Side-chain swaps in a nanobody against a bacterial N-acetyltransferase domain-containing protein

The target is a bacterial N-acetyltransferase domain-containing protein: MSEHSVRHARWTRLTTDELYGIVRLRNRVFALEQRVTADDFDGRDREPDTEHWWFGADDDPVGYLRLVRPAPDEDHPAASEPPAWVIGRVATHPDHRGQGIAGRLVAGVLETHGHEPFVLHAQEYVAGLYERHGFVRFGAPYDEAGIRHVGMHRP

The starting nanobody, numbered sequentially along its chain, is: QVQLQESGGGLVQAGGSLRLSCAASGSIFSLNTMGWYRQAPGKQRELLASIDSSGRTDYADSVKDRFTISRDNAKNTVYLQINSLKPEDTAVYYCNSFRVEFMESRKSYWGQGTQVTVSS

This is the structural model for those sequences.
Amino acid sequence: MSEHSVRHARWTRLTTDELYGIVRLRNRVFALEQRVTADDFDGRDREPDTEHWWFGADDDPVGYLRLVRPAPDEDHPAASEPPAWVIGRVATHPDHRGQGIAGRLVAGVLETHGHEPFVLHAQEYVAGLYERHGFVRFGAPYDEAGIRHVGMHRP
Amino acid sequence: QVQLQESGGGLVQAGGSLRLSCAASGSIFSLNTMGWYRQAPGKQRELLASIDSSGRTDYADSVKDRFTISRDNAKNTVYLQINSLKPEDTAVYYCNSFRVEFMESRKSYWGQGTQVTVSS
Repeated sequence: MSEHSVRHARWTRLTTDELYGIVRLRNRVFALEQRVTADDFDGRDREPDTEHWWFGADDDPVGYLRLVRPAPDEDHPAASEPPAWVIGRVATHPDHRGQGIAGRLVAGVLETHGHEPFVLHAQEYVAGLYERHGFVRFGAPYDEAGIRHVGMHRP
Repeated sequence: QVQLQESGGGLVQAGGSLRLSCAASGSIFSLNTMGWYRQAPGKQRELLASIDSSGRTDYADSVKDRFTISRDNAKNTVYLQINSLKPEDTAVYYCNSFRVEFMESRKSYWGQGTQVTVSS
């Protein structure tokens, strides 16, 4: 058996099993492990251009990220073109970390959309993952829950 | 929802000092990262200093020994003390406030700017 491939779909193409698997993984990582109190399910999962990207079984993924279109006033470096996409909701199942899953997801996204500009926000200590994929840091760093974060963009 | 008003600019001789203030109105100042930028005519806006919600500061190399950022959460105000001013510091100085929600959405608010002019 070869490895799982990276999968992706927009809202109207998700099956109920795929949606449930994504919800379980996001809840496990953000609500239960990280205890994030902000609304994870912000209404943007259903936007026409939003893409859901996952790795693992369709009903039990172990890696996930979300692509959304940026707001018109999304920060980005002034000398760069405005971003086409924001990467967010990056999650890896706790039992599957250290296996390069987030990197595989990012690589898949860039294979599909790599000629378009991106922004994301990362915990500073994992910025190296994104730097290996051509992202560079921008803007002021910020604190979230005692952890330093940084904006990153890929022109 | 967030409005920023800079003050404290003006004309000053080289070697002088100014204290810039940025009063924020609206919600959630204490959760935001505050920054000071400047833009001289014909140049790109550059980040000079920032102070995050935990009070950690960061400075551009060009100013870090002359400029000091601080914040007063009780007054919803951020300050930039600018010392040992040089003619090349002449610019419009802008206050910025931003917050990133869920590591995904960054929304920035900008003041209208205050002019600093340094004469030789």

Every structure and every effect on binding described here is computed rather than measured.

The first variant makes the swap V100M in the binder's CDR3, where valine rests against the target's H121 and Y142. Predicted affinity decreases sharply relative to the starting design, which remains the current lead. The variant cannot be placed reliably on the target, perhaps because the longer methionine overfills a space suited to compact valine.

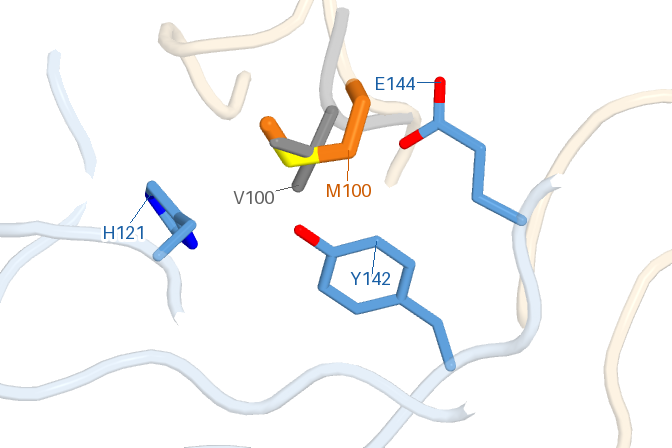
V100M near target H121, Y142 and E144, with the old side chain gray, the new one orange and target residues blue. Each close-up shows one of several predicted models, with close polar atoms joined by dashes; the description keeps to bonds found in a majority of the models.

I28D puts an aspartate in CDR1, replacing an isoleucine with no consistent target contact. Here the prediction is that binding is up, and the variant becomes the current lead. The aspartate makes no consistent contact either, so the interface does not explain the gain.

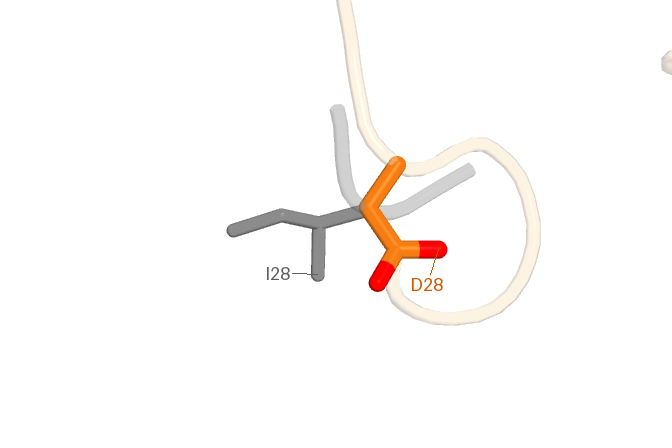
I28D, with no target residue close enough to be drawn.

M103F replaces a CDR3 methionine that lies against the target's H121, A122 and H149. Predicted affinity is severely compromised, and the swap is dropped. Phenylalanine keeps H149 but trades the other partners for target V36 and E144, while binder D52 and S54 lose their packing on target D143. The rigid ring probably cannot settle where the flexible methionine does.

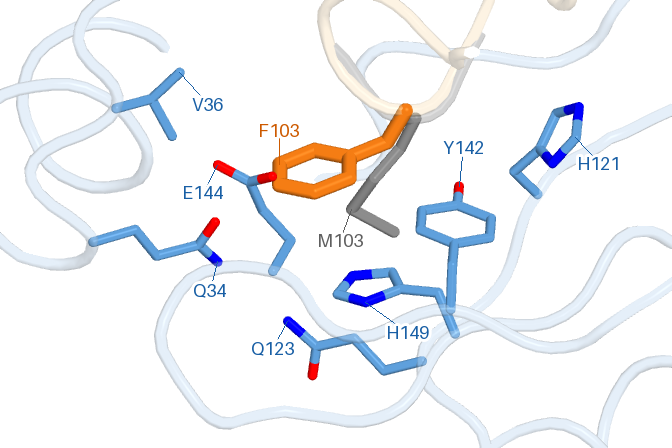
M103F among target V36, H121, E144 and H149.

S50D adds a negative charge in CDR2, where serine only grazes the target's A140 and P141. In the model, this binder greatly underperforms the current lead, so serine stays. No dependable bound arrangement emerges. A larger, charged group may be hard to accommodate beside two nonpolar residues that cannot replace the water it would shed.

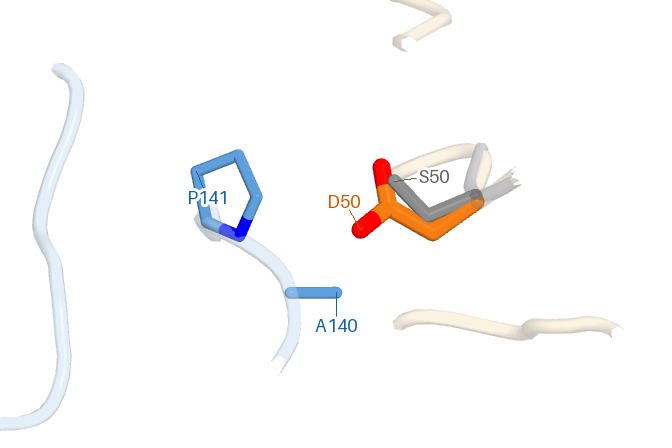
S50D beside target A140 and P141, with the variant laid onto the earlier design's pose.

S54N enlarges a CDR2 serine that sits against the target's D143. With this swap, affinity is expected to fall steeply, and the lead is unchanged. Asparagine only brushes D143, binder D52 stops packing there, and binder M103 leaves target H121. This suggests that the close approach to D143 depends on a small side chain.

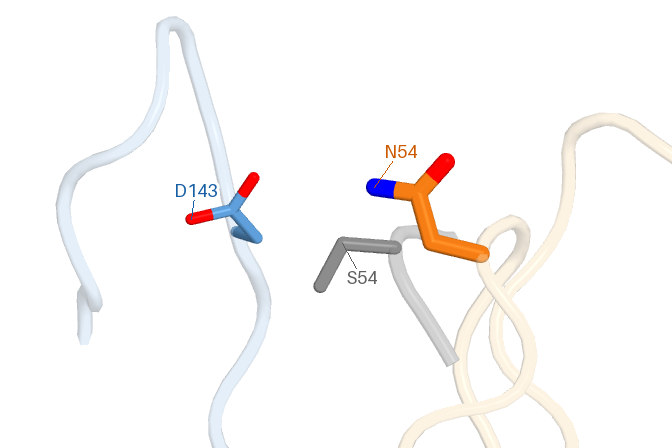
S54N next to target D143.

F102D exchanges a CDR3 phenylalanine that spreads across the target's F30, V36, A38, D39, D40 and R89. Predicted affinity roughly matches that of the current lead, which keeps its phenylalanine. The aspartate forms a backbone hydrogen bond with target R89, though it sits near the like-charged D42, and binder E104 gains contact with target V86. These additions may offset the lost packing, so the ring appears replaceable.

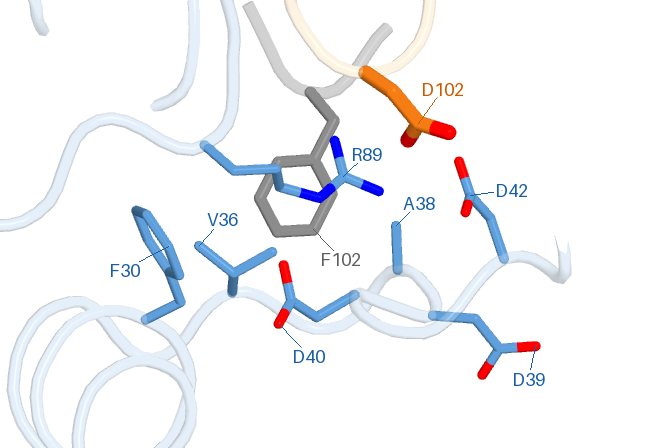
F102D with target F30, V36, D40, D42 and R89.

S50G removes the CDR2 serine side chain that lightly touches the target's A140 and P141. The computed call is that binding is about flat, and the swap is not kept. Glycine still skims A140. Binder framework residues Q44 and L47 pick up target A79 and G139, respectively, while binder S54 loses target D143. Read alongside S50D, this suggests that the hydroxyl matters less than staying small and uncharged.

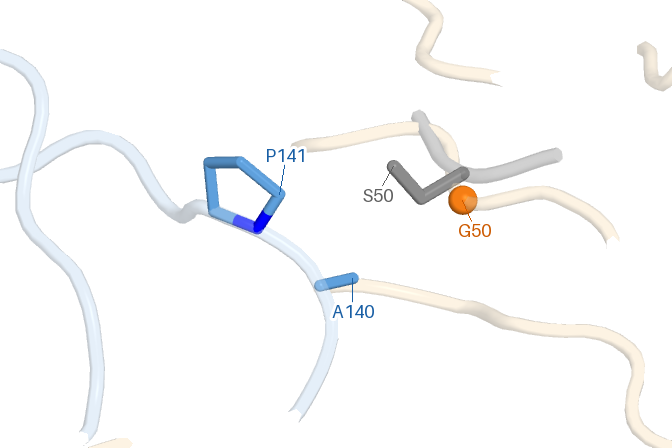
S50G beside target A140 and P141.

F98E puts glutamate in place of a CDR3 phenylalanine that leans on the target's A140 and Y142. Modelled affinity is badly compromised, and the lead stands. The prediction yields no trustworthy complex to inspect, but a carboxylate is plausibly a poor partner for a methyl group and an aromatic ring.

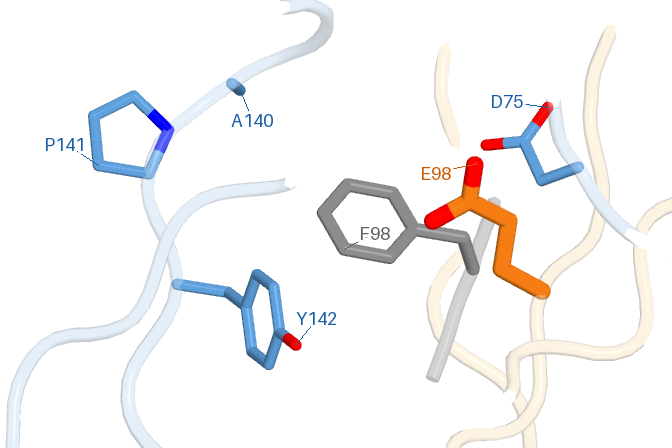
F98E near target D75, A140, P141 and Y142.

F102G strips away the CDR3 ring that covers the target's F30, V36, A38, D39, D40 and R89. The resulting binder is predicted to fall far short of the current lead and is set aside. Glycine scarcely reaches target A38 and E144, binder M103 shifts onto target F30, V36 and D40, and binder V100 loses target H121. Since aspartate is tolerated here, the likely problem is that the loop rearranges when position 102 has no side chain at all.

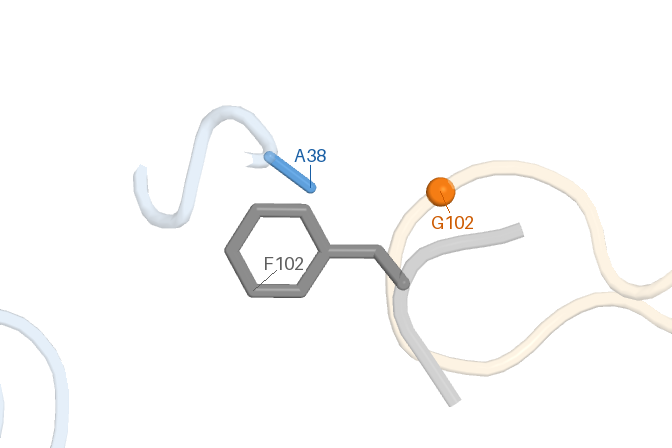
F102G near target A38, with the old binder laid onto the new pose.

F102R replaces the same phenylalanine, whose target neighbors include V36, D40 and R89, with a long, positively charged side chain. With this swap, affinity is expected to increase, and the current lead now carries I28D and F102R. Arginine retains packing against target V36, A38 and R89 and adds a salt bridge to D40. Its hydrocarbon stem probably stands in for part of the ring, while the charge pair seems to outweigh repulsion from R89.

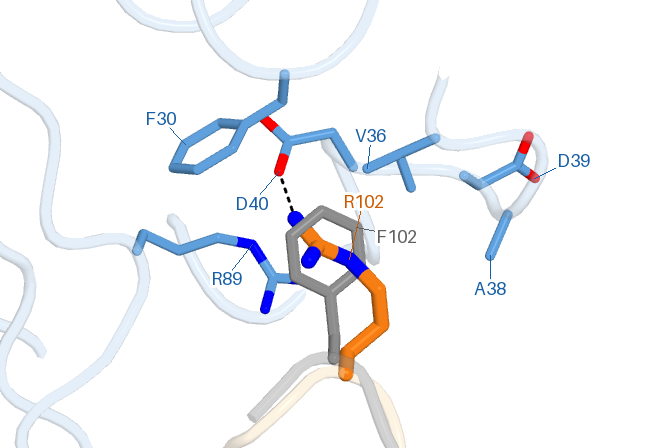
F102R with target F30, V36, A38, D39, D40 and R89.

M103S shortens the CDR3 methionine that contacts the target's H121, A122 and H149. Predicted affinity is about level with the current lead, and methionine is retained. Serine gives up that packing but makes a hydrogen bond to target E144, which may compensate. The position seems to accept a flexible or small side chain more readily than a bulky ring.

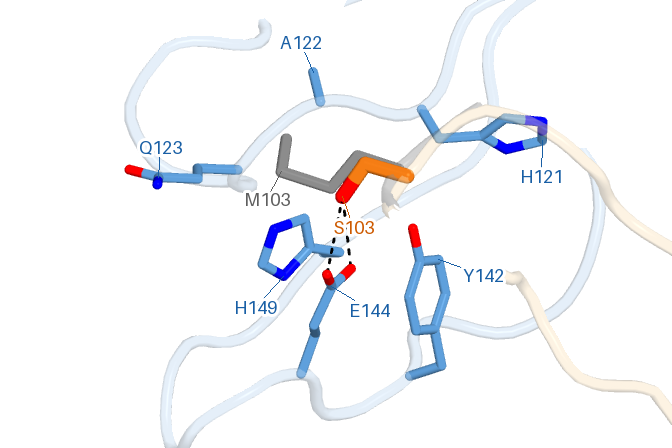
M103S among target H121, A122, E144 and H149.

S53Y brings a large aromatic group into CDR2, where serine makes only glancing contact with the target's D143. The prediction is that binding is down sharply, so the swap is discarded. Tyrosine does form a hydrogen bond to D143, but binder D52 and S54 both lose their packing against that residue. The ring probably pushes its neighbors away, costing more than the new bond returns.

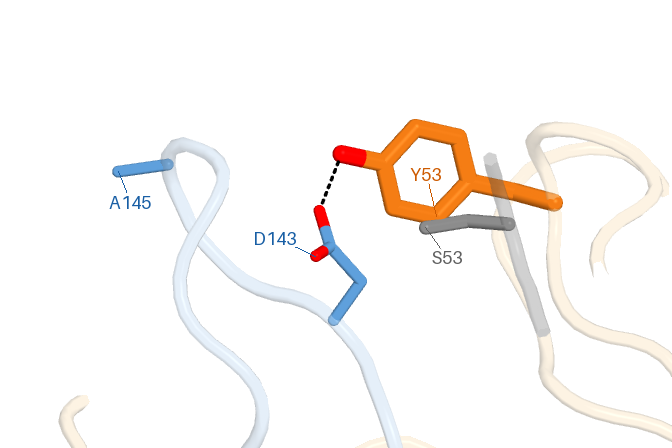
S53Y near target D143 and A145.

F98I substitutes a branched hydrophobic side chain for the CDR3 ring lying on the target's A140 and Y142. Computed affinity is heavily compromised, and phenylalanine stays. Isoleucine holds A140 but loses Y142, which binder T33 and R106 now touch, and binder R102 loses its salt bridge to target D40. Together with F98E, this implies that the site needs the ring's reach and flat shape, and that hydrophobicity alone is insufficient.

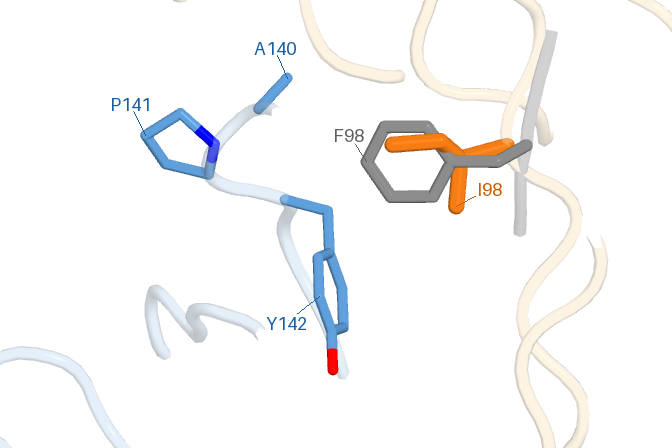
F98I beside target A140, P141 and Y142.

D58F replaces a CDR2 aspartate that touches the target's P141 and forms a salt bridge with its R148. This binder underperforms the current lead in predicted binding and is not carried forward. Phenylalanine still meets P141 but cannot pair with R148, so the missing salt bridge is the likely cost.

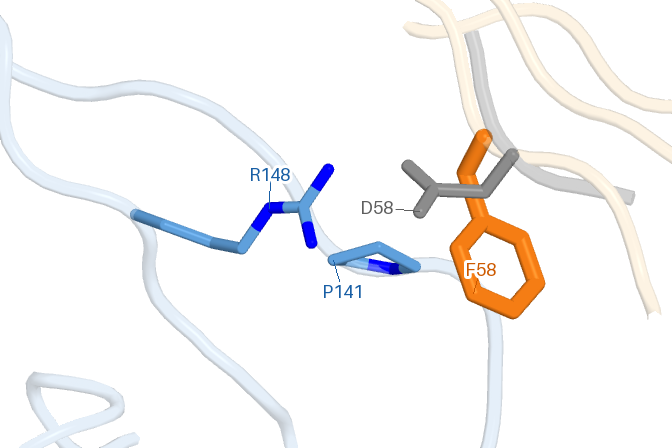
D58F with target P141 and R148.

S105Y enlarges a CDR3 serine that just reaches the target's E74. With tyrosine here, affinity is expected to increase, and the variant becomes the current lead. The new side chain lies against target A71, D73 and E74 and makes a hydrogen bond to D73, although binder R106 loses its backbone hydrogen bond to E74. The gain probably comes from covering a stretch of target loop that serine is too short to use.

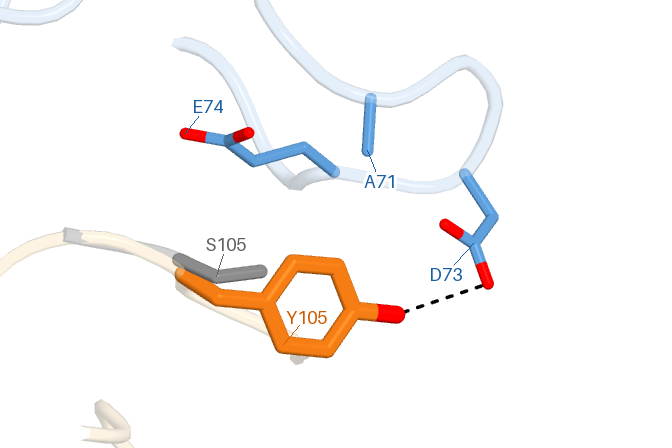
S105Y with target A71, D73 and E74.

The best design overall combines I28D, F102R and S105Y. It is predicted to bind far better than the starting nanobody, and its interface is modelled with confidence.

Its sequence is: QVQLQESGGGLVQAGGSLRLSCAASGSDFSLNTMGWYRQAPGKQRELLASIDSSGRTDYADSVKDRFTISRDNAKNTVYLQINSLKPEDTAVYYCNSFRVERMEYRKSYWGQGTQVTVSS

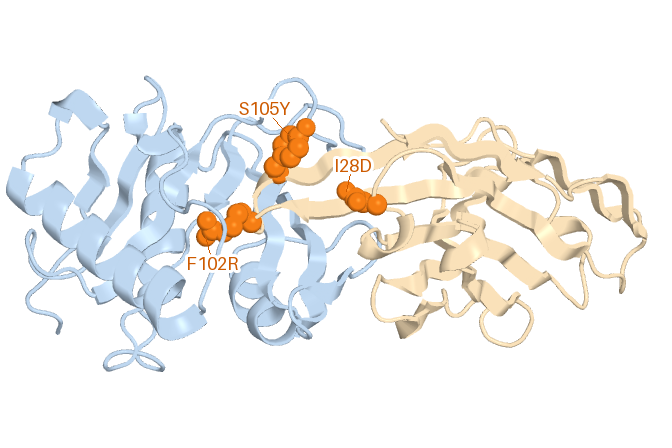
The whole final complex, with the target pale blue, the binder pale orange and the side chains changed by I28D, F102R and S105Y as orange spheres.

Against this target, the predictions favor an interface carried mainly by CDR3. They prefer an aromatic ring at binder position 98 and a compact valine at 100, both against target Y142. At 102 they favor arginine, which packs while pairing with target D40, and at 105 a tyrosine along the target loop from A71 to E74. Position 103 accepts methionine or serine. Binder E104 pairs with target R66 and R89, and binder R106 and K107 with target D75 and D73, though no swap tests these salt bridges.

In CDR2, the predictions favor small residues at 50, 53 and 54, and an acid at 58 facing target R148. They also favor aspartate at 28 in CDR1, for no reason visible in the contacts. They disfavor added bulk near target D143, acids at 50 or 98 beside target A140, isoleucine at 98, methionine at 100, glycine at 102 and phenylalanine at 58 or 103.